The target is the Fe-S cluster assembly protein HesB from Actinomadura.

Target sequence: MLTLTDDAVTAISAMIAKPELPPRSGLRIAPREDDPESFFLILTSDPAPDDHVIDENGARIFLEPRAAKALADKSLHVRADGGGAIAFTLT

Starting nanobody, numbered sequentially rather than by an antibody scheme: QVQLVESGGGLVQAGDSLRLSCAASGRTDSIQVMGWFRQAPGKERERVASIFSSSGYTDYADSVKGRFTISRDNAKRTLYLQMNTLKPEDTAVYYCAALDSRLESYWGQGTQVTVSS

The two are predicted to dock like this:
């Protein structure tokens, strides 16, 4: 099962708690259509019907089924990029 | 580094329609979510509607579902709120808001909407 680092839990929970977002929002992870070994992350208001849901201390992650399988041994990390934007990595 | 300016508020009668606009300027390419909030006298500010930049998904507070529509014109960098079947309970200052990729929130100055019975 995908694991979240403490920093990722903190960042995701703070992000989805922002008042601009609907209350059930989460970070969705899905494989790219043009490269199924790569994944994209997108904020969304609800999980898709077949998404696996991880909720760790208010950090909600919605995993598309193929992403859930492919990422089972990975960890989700967070870092700031060069412009200060929050970026996520899978290792 | 994002500026938001609301317009289109006013005094209307119950049952009327009104369209609010929010002009966005500055670094708008980093915006993840935009939304409309409102605050009536003596009440806490509440979210009315949100629109996600990437997916275009929209979400509404229960009290406005079916009556209000949020939309965006990317070419004009303008967010809209179409308010139909207005009720006296919709009377409030309406605020445009945006959340960027650094988790910074930006707010407009607000526009007054008054719905008389």
């Amino acid at each position: 099962m995908l694991t979240l680092t403490d920093d990722a839990v903190t960042a995701i929970s703070a992000m989805i708690a922002k008042p601009e977002l609907p209350p059930r929002s989460g970070l969705r992870i899905a494989p790219r259509e043009d490269d199924p070994e790569s994944f994209f992350l997108i904020l969304t208001s609800d999980p898709a019907p077949d998404d696996h849901v991880i909720d760790e201390n208010g950090a909600r992650i919605f995993l598309e089924p193929r992403a859930a399988k492919a990422l089972a041994d990975k960890s989700l990390h967070v870092r700031a990029d060069g412009g200060g934007a929050i970026a996520f990595t899978l290792t | 580094q994002v500026q938001l300016v609301e317009s289109g508020g006013g005094l209307v009668q119950a049952g009327d329609s009104l369209r609010l606009s929010c002009a966005a300027s500055g670094r708008t390419d980093s915006i993840q979510v935009m939304g409309w909030f409102r605050q009536a006298p003596g009440k806490e500010r509440e979210r009315v509607a949100s629109i996600f930049s990437s997916s275009g998904y929209t979400d509404y507070a229960d009290s406005v579902k079916g009556r209000f529509t949020i939309s965006r014109d990317n070419a004009k960098r303008t967010l809209y709120l179409q308010m139909n079947t207005l009720k006296p309970e919709d009377t409030a200052v309406y605020y445009c808001a945006a959340l960027d990729s650094r988790l910074e929130s930006y707010w407009g100055q607000g526009t007054q909407v008054t719905v008389s019975s």

The structures here are computed, and every effect on binding comes from a calculated interface score, not an experiment.

With the starting nanobody as the template, what do Y57R in CDR2 and L99Y in CDR3 do together?

Prediction: The pair is expected to reduce affinity sharply. Binder L99 lies against target K18 and E20, while Y57 only grazes target S45. The variant has no reliable pose. Tyrosine may be too bulky at 99, but either mutation could be responsible.

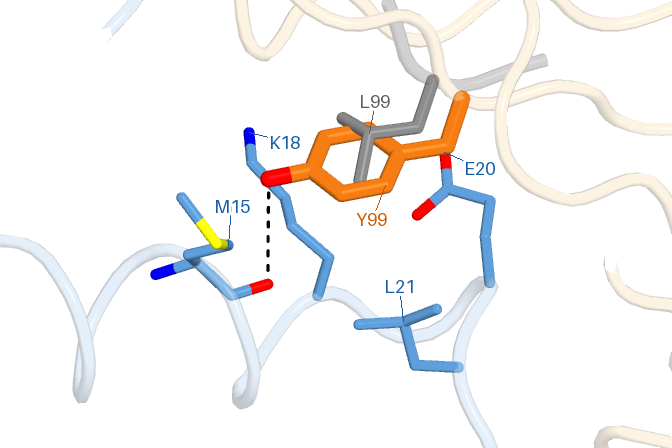
L99Y near target M15, K18, E20 and L21, with the old side chain gray, the new one orange and target residues blue. Each close-up shows one of several predicted models, with close polar atoms joined by dashes; the text follows the consensus of the predictions, so the two can differ.

How does F52L, in CDR2, compare with the template?

Prediction: The two are about level by the score, and the template stays. Leucine keeps phenylalanine's contacts with target P22, L43 and T44, trading S45 for L21. A smaller hydrophobic side chain seems sufficient for this patch.

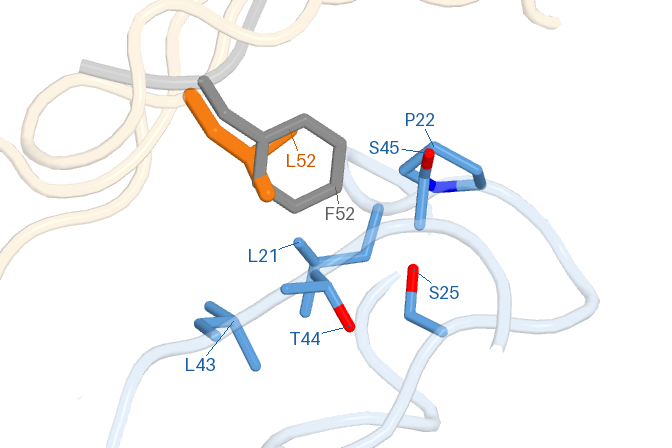
F52L beside target L21, P22, L43, T44 and S45.

What follows from D59Y, also in CDR2?

Prediction: This mutation is expected to hurt. Aspartate rests against target P22, and with tyrosine the complex cannot be placed with confidence. Aromatic rings often stack well on proline, but there may be too little room here.

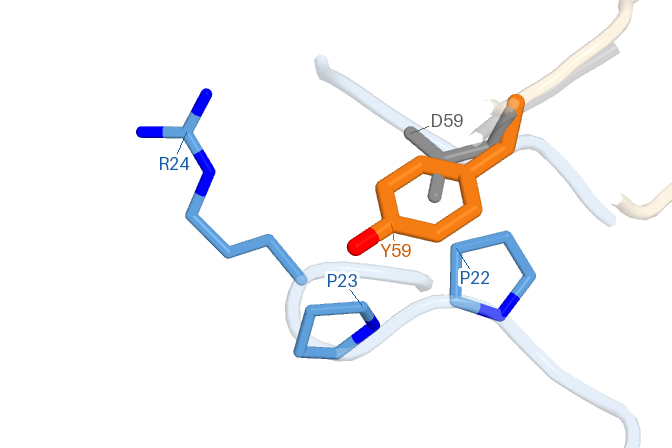
D59Y with target P22, P23 and R24.

What is the effect of Q32M in CDR1?

Prediction: Q32M is expected to enhance affinity, and the variant becomes the template. Glutamine hardly reaches target L43, whereas methionine packs against both L43 and M15. A flexible, nonpolar side chain plausibly suits these two greasy residues better than a polar amide.

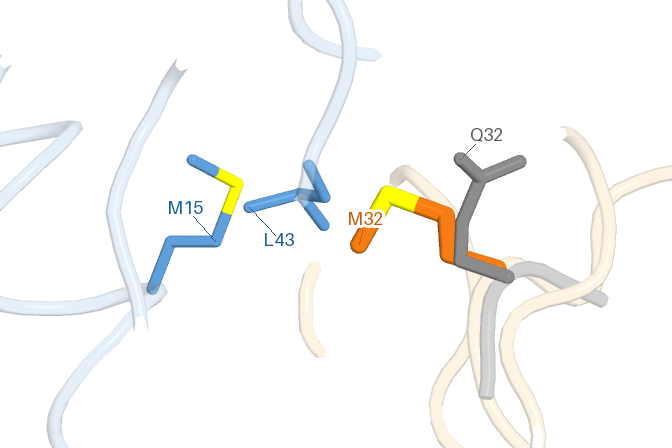
Q32M next to target M15 and L43.

How does S105L, in CDR3, fare?

Prediction: It is far inferior by the score. The serine hydroxyl donates a hydrogen bond to target E20, which a leucine side chain cannot do. No dependable pose emerges, perhaps because a hydrocarbon is a poor neighbor for that carboxylate.

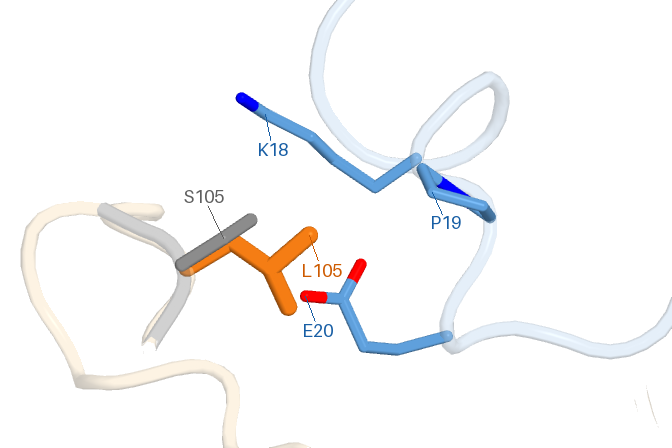
S105L laid onto the template's pose, near target K18, P19 and E20.

What happens when CDR3 takes both S101F and L103Y?

Prediction: A large loss of affinity is expected. In the template, S101 forms a backbone-to-backbone hydrogen bond with target I86. Binder L103 nestles against target A14, M15 and I86, and its backbone bonds to K18. Two added rings might crowd this arrangement, but the pose is uncertain and their effects cannot be separated.

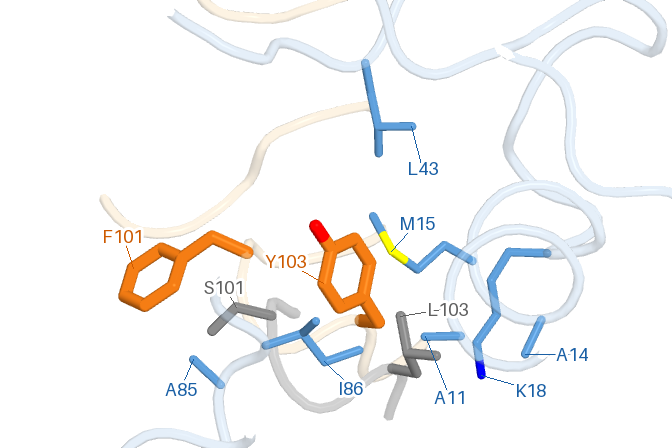
S101F and L103Y among target A14, M15, K18, A85 and I86.

What does S105N do in CDR3?

Prediction: The variant is inferior by the score. Asparagine still hydrogen-bonds to target E20, but a bond that the template makes between binder Y57 and target S45 disappears. The longer side chain may shift the nanobody slightly, so hydrogen bonding alone does not seem to be enough at 105.

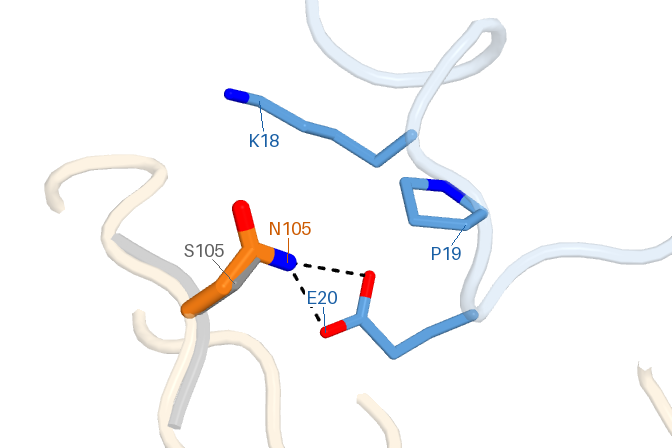
S105N beside target K18, P19 and E20.

And S105M, at the same position?

Prediction: Methionine is expected to hurt badly. It offers no substitute for serine's hydrogen bond to target E20, and the binding geometry is left unresolved. Taken with leucine and asparagine, this suggests a site that needs both small size and a donor group.

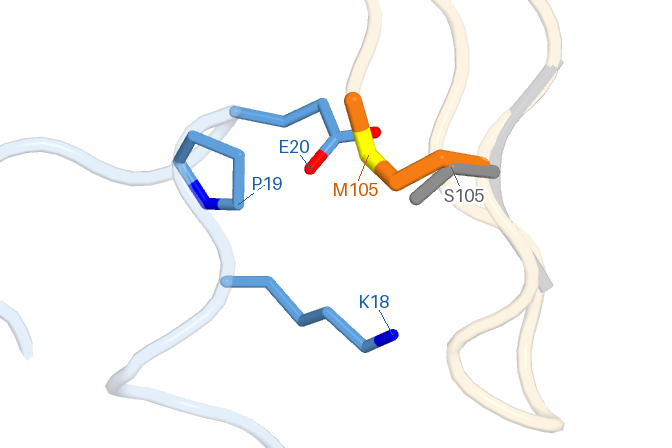
S105M superimposed on the template's pose, with target K18, P19 and E20.

How does R102F in CDR3 change the outlook?

Prediction: It is expected to reduce affinity. Arginine leans on target G84, while phenylalanine spreads over G83, G84 and A85, so the extent of contact does not explain the loss. A stretch that presents mostly backbone may offer little to a nonpolar ring.

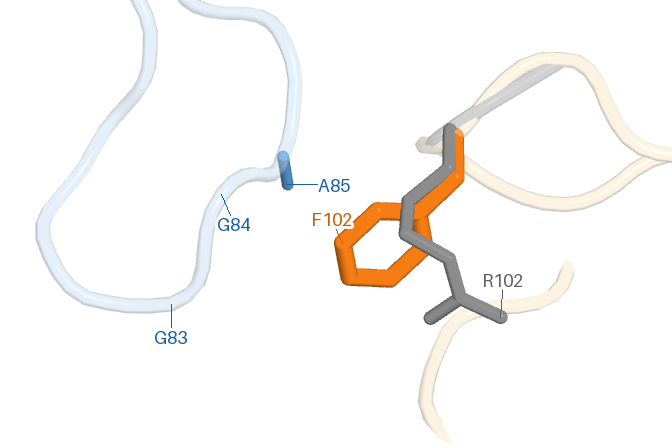
R102F against target G83, G84 and A85.

What comes of combining L99Y and L103D in CDR3?

Prediction: By the score, the combination is greatly inferior, and it yields no trustworthy pose. Aspartate would bring a charge to the nonpolar patch of target A14, M15 and I86 that L103 covers. Tyrosine again replaces the leucine lying along target K18 and E20. Either could be costly.

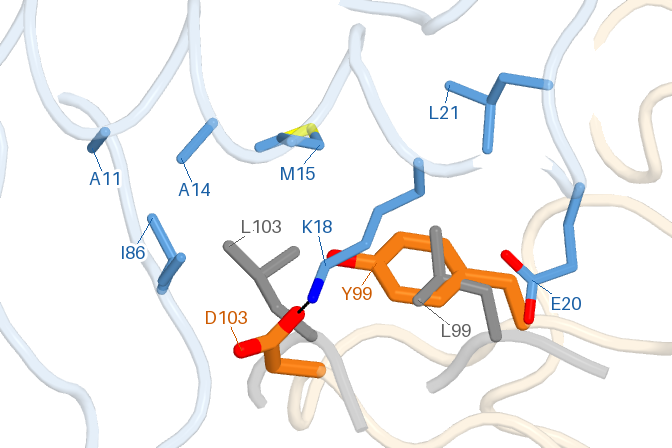
L99Y and L103D with target A14, M15, K18, E20, L21 and I86.

What about S54G in CDR2 with R102Q in CDR3?

Prediction: Together they are expected to reduce affinity substantially. Binder position 54 only brushes target I42, before and after. Glutamine keeps the contact with target G84, adds A85 and hydrogen-bonds to the G83 backbone, while binder Y57 loses its bond to target S45. These contacts hardly account for so large a drop. The lost positive charge or a floppier CDR2 may contribute.

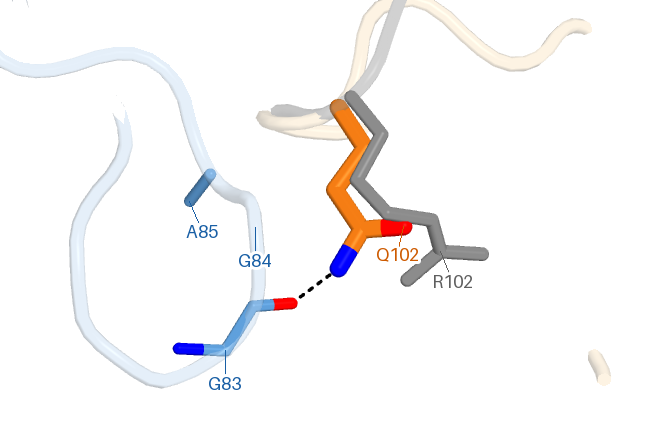
R102Q near target G83, G84 and A85.

Where does M32F, in CDR1, stand against the template?

Prediction: It is much inferior by the score. Methionine fits against target M15 and L43, but the phenylalanine variant finds no convincing pose. Both are hydrophobic, so shape is the likely difference: a rigid ring cannot bend into place as methionine can.

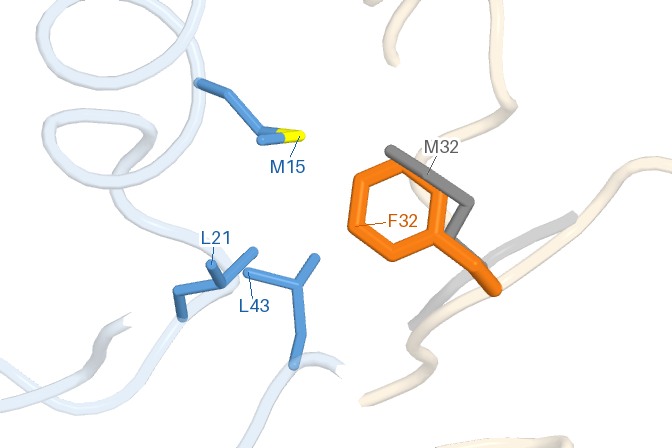
M32F beside target M15, L21 and L43.

What do S50Y and Y57S do to CDR2?

Prediction: The pair is expected to hurt severely, and its pose is unreliable. Binder S50 hydrogen-bonds to the backbone of target E20 and touches P22, a close approach that may leave no space for tyrosine. Y57S also removes the side chain that packs and hydrogen-bonds with target S45, so the blame cannot be assigned.

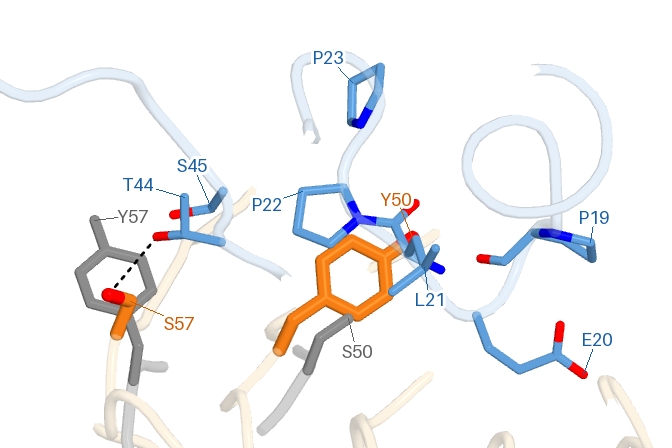
S50Y and Y57S with target E20, L21, P22, T44 and S45.

How do Y57N in CDR2 and S101L in CDR3 perform together?

Prediction: Affinity is expected to fall steeply. The mutations replace the tyrosine bonded to target S45 and put a branched hydrocarbon where the binder's backbone pairs with target I86. Leucine might disturb that pairing, though without a credible pose the contacts cannot say which mutation matters.

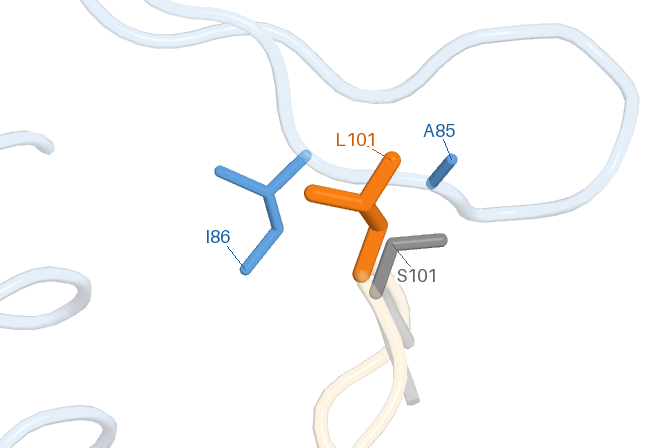
S101L next to target A85 and I86.

What is the result of R102G in CDR3?

Prediction: The variant is far inferior by the score, with no well-defined pose. Glycine removes the side chain resting on target G84 and may loosen the loop between binder residues 101 and 103, both of which make backbone bonds to the target. Every replacement tried at 102 also gives up a positive charge, which could matter against this acidic protein.

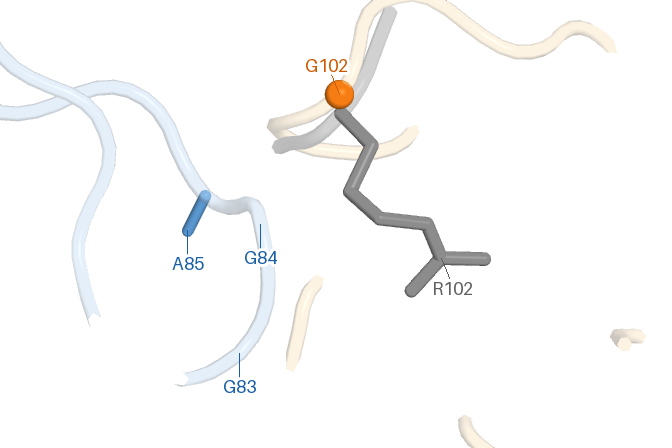
R102G with target G83, G84 and A85.

What does F52L in CDR2 do when joined by S101R in CDR3?

Prediction: The pair is expected to enhance affinity and is carried into the template. R101 preserves the backbone bond to target I86 and adds packing on A85. Binder L52 holds target P22, L43 and T44 but gives up S45. Elsewhere, binder L99 gains target L21, and Y57 loses its bond to target S45, so that bond appears dispensable. F52L alone was neutral on an earlier template, which points toward arginine, though S101R is not tested alone.

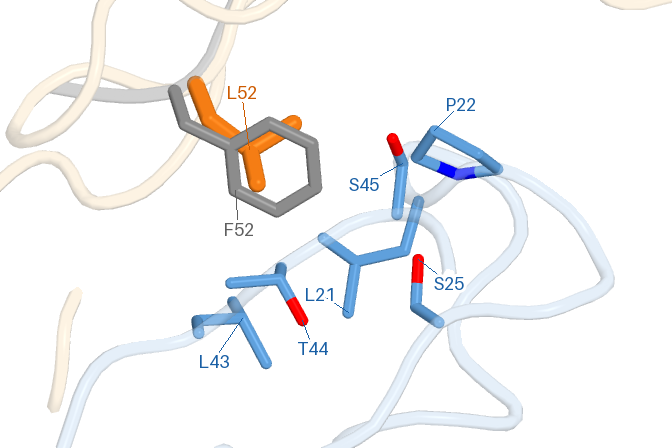
F52L near target L21, P22, L43, T44 and S45.

How does the template respond to L99E and L103Y in CDR3?

Prediction: This variant is expected to hurt greatly, and its placement is uncertain. Binder L99 now lies on target K18, E20 and L21, where a glutamate might pair with the lysine but could be repelled by E20. Tyrosine may overfill L103's place against target A14, M15 and I86. Neither explanation is tested separately.

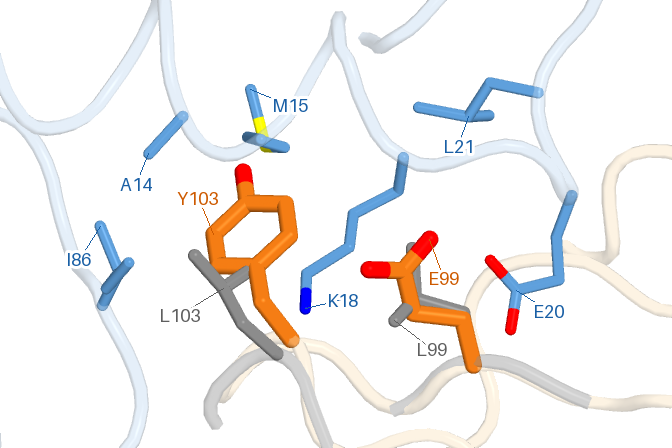
L99E and L103Y laid onto the template's pose, with target A14, M15, K18, E20, L21 and I86.

What is the outcome of S55Q with Y57N, both in CDR2?

Prediction: The variant is superior by the score and becomes the template. Glutamine packs against target I42, as serine did, while asparagine only skims target T44 and S45, where tyrosine sat on S45. The contacts do not explain the gain, and neither mutation can claim it alone. Y57N is evidently tolerated here, which casts some suspicion on S101L in their earlier pairing.

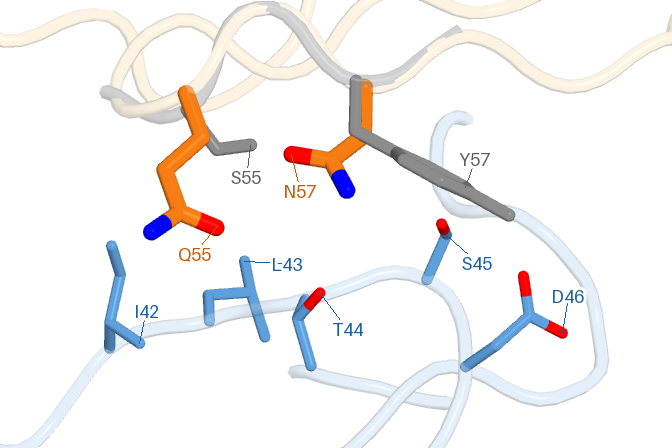
S55Q and Y57N along target I42, L43, T44, S45 and D46.

What happens with L52F in CDR2 and E104Q in CDR3?

Prediction: These mutations are expected to reduce affinity, so the template is retained. Phenylalanine adds target L21 and S45 to leucine's contacts, and binder D59 also reaches target S45. Binder residue 104 has no lasting target contact in either form. The contacts leave the loss unexplained, and it could stem from either mutation.

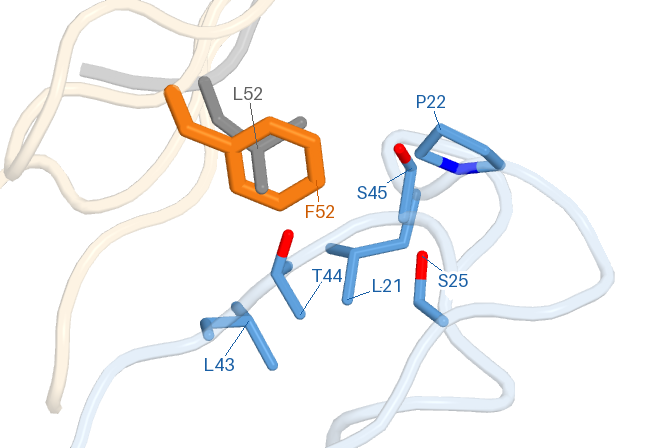
L52F beside target L21, P22, L43, T44 and S45.

The best design overall carries Q32M, F52L, S55Q, Y57N and S101R. It is far superior to the starting nanobody by the score, and its modelled interface is moderately confident.

Final sequence: QVQLVESGGGLVQAGDSLRLSCAASGRTDSIMVMGWFRQAPGKERERVASILSSQGNTDYADSVKGRFTISRDNAKRTLYLQMNTLKPEDTAVYYCAALDRRLESYWGQGTQVTVSS

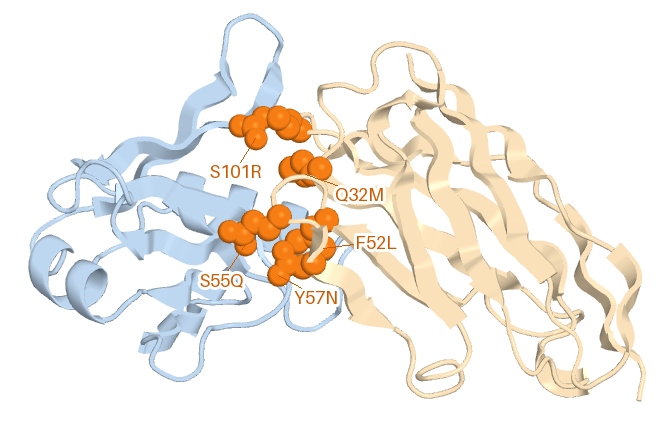
The final complex, with the target pale blue, the binder pale orange and the side chains that differ from the start as orange spheres.

The predictions favor a binder that surrounds the target's K18–P22 loop. Binder V33, F37, R47, D59 and L99 pack against it, while S50 and S105 hydrogen-bond to target E20 through its backbone and side chain, respectively. Small serine is the preferred residue tried at 105, and the evidence for keeping S50 and L99 comes from paired mutations.

On the nonpolar surfaces, the predictions favor aliphatic or flexible side chains: M32 against target M15 and L43, L103 against A14, M15 and I86, and L52 against P22, L43 and T44, although phenylalanine can also serve at 52. Arginines at binder 101 and 102 suit the target's G83–I86 stretch, with the backbone bond to I86 preserved. Binder Q55 and N57 are favored as a pair along target I42–S45.

The changes to avoid are rings at 32, 59 and 102, larger side chains at 105, and glycine at 102. Rings at 50, 99, 101 and 103, and acids at 99 and 103, are also suspect, though they are seen only in combination with other mutations.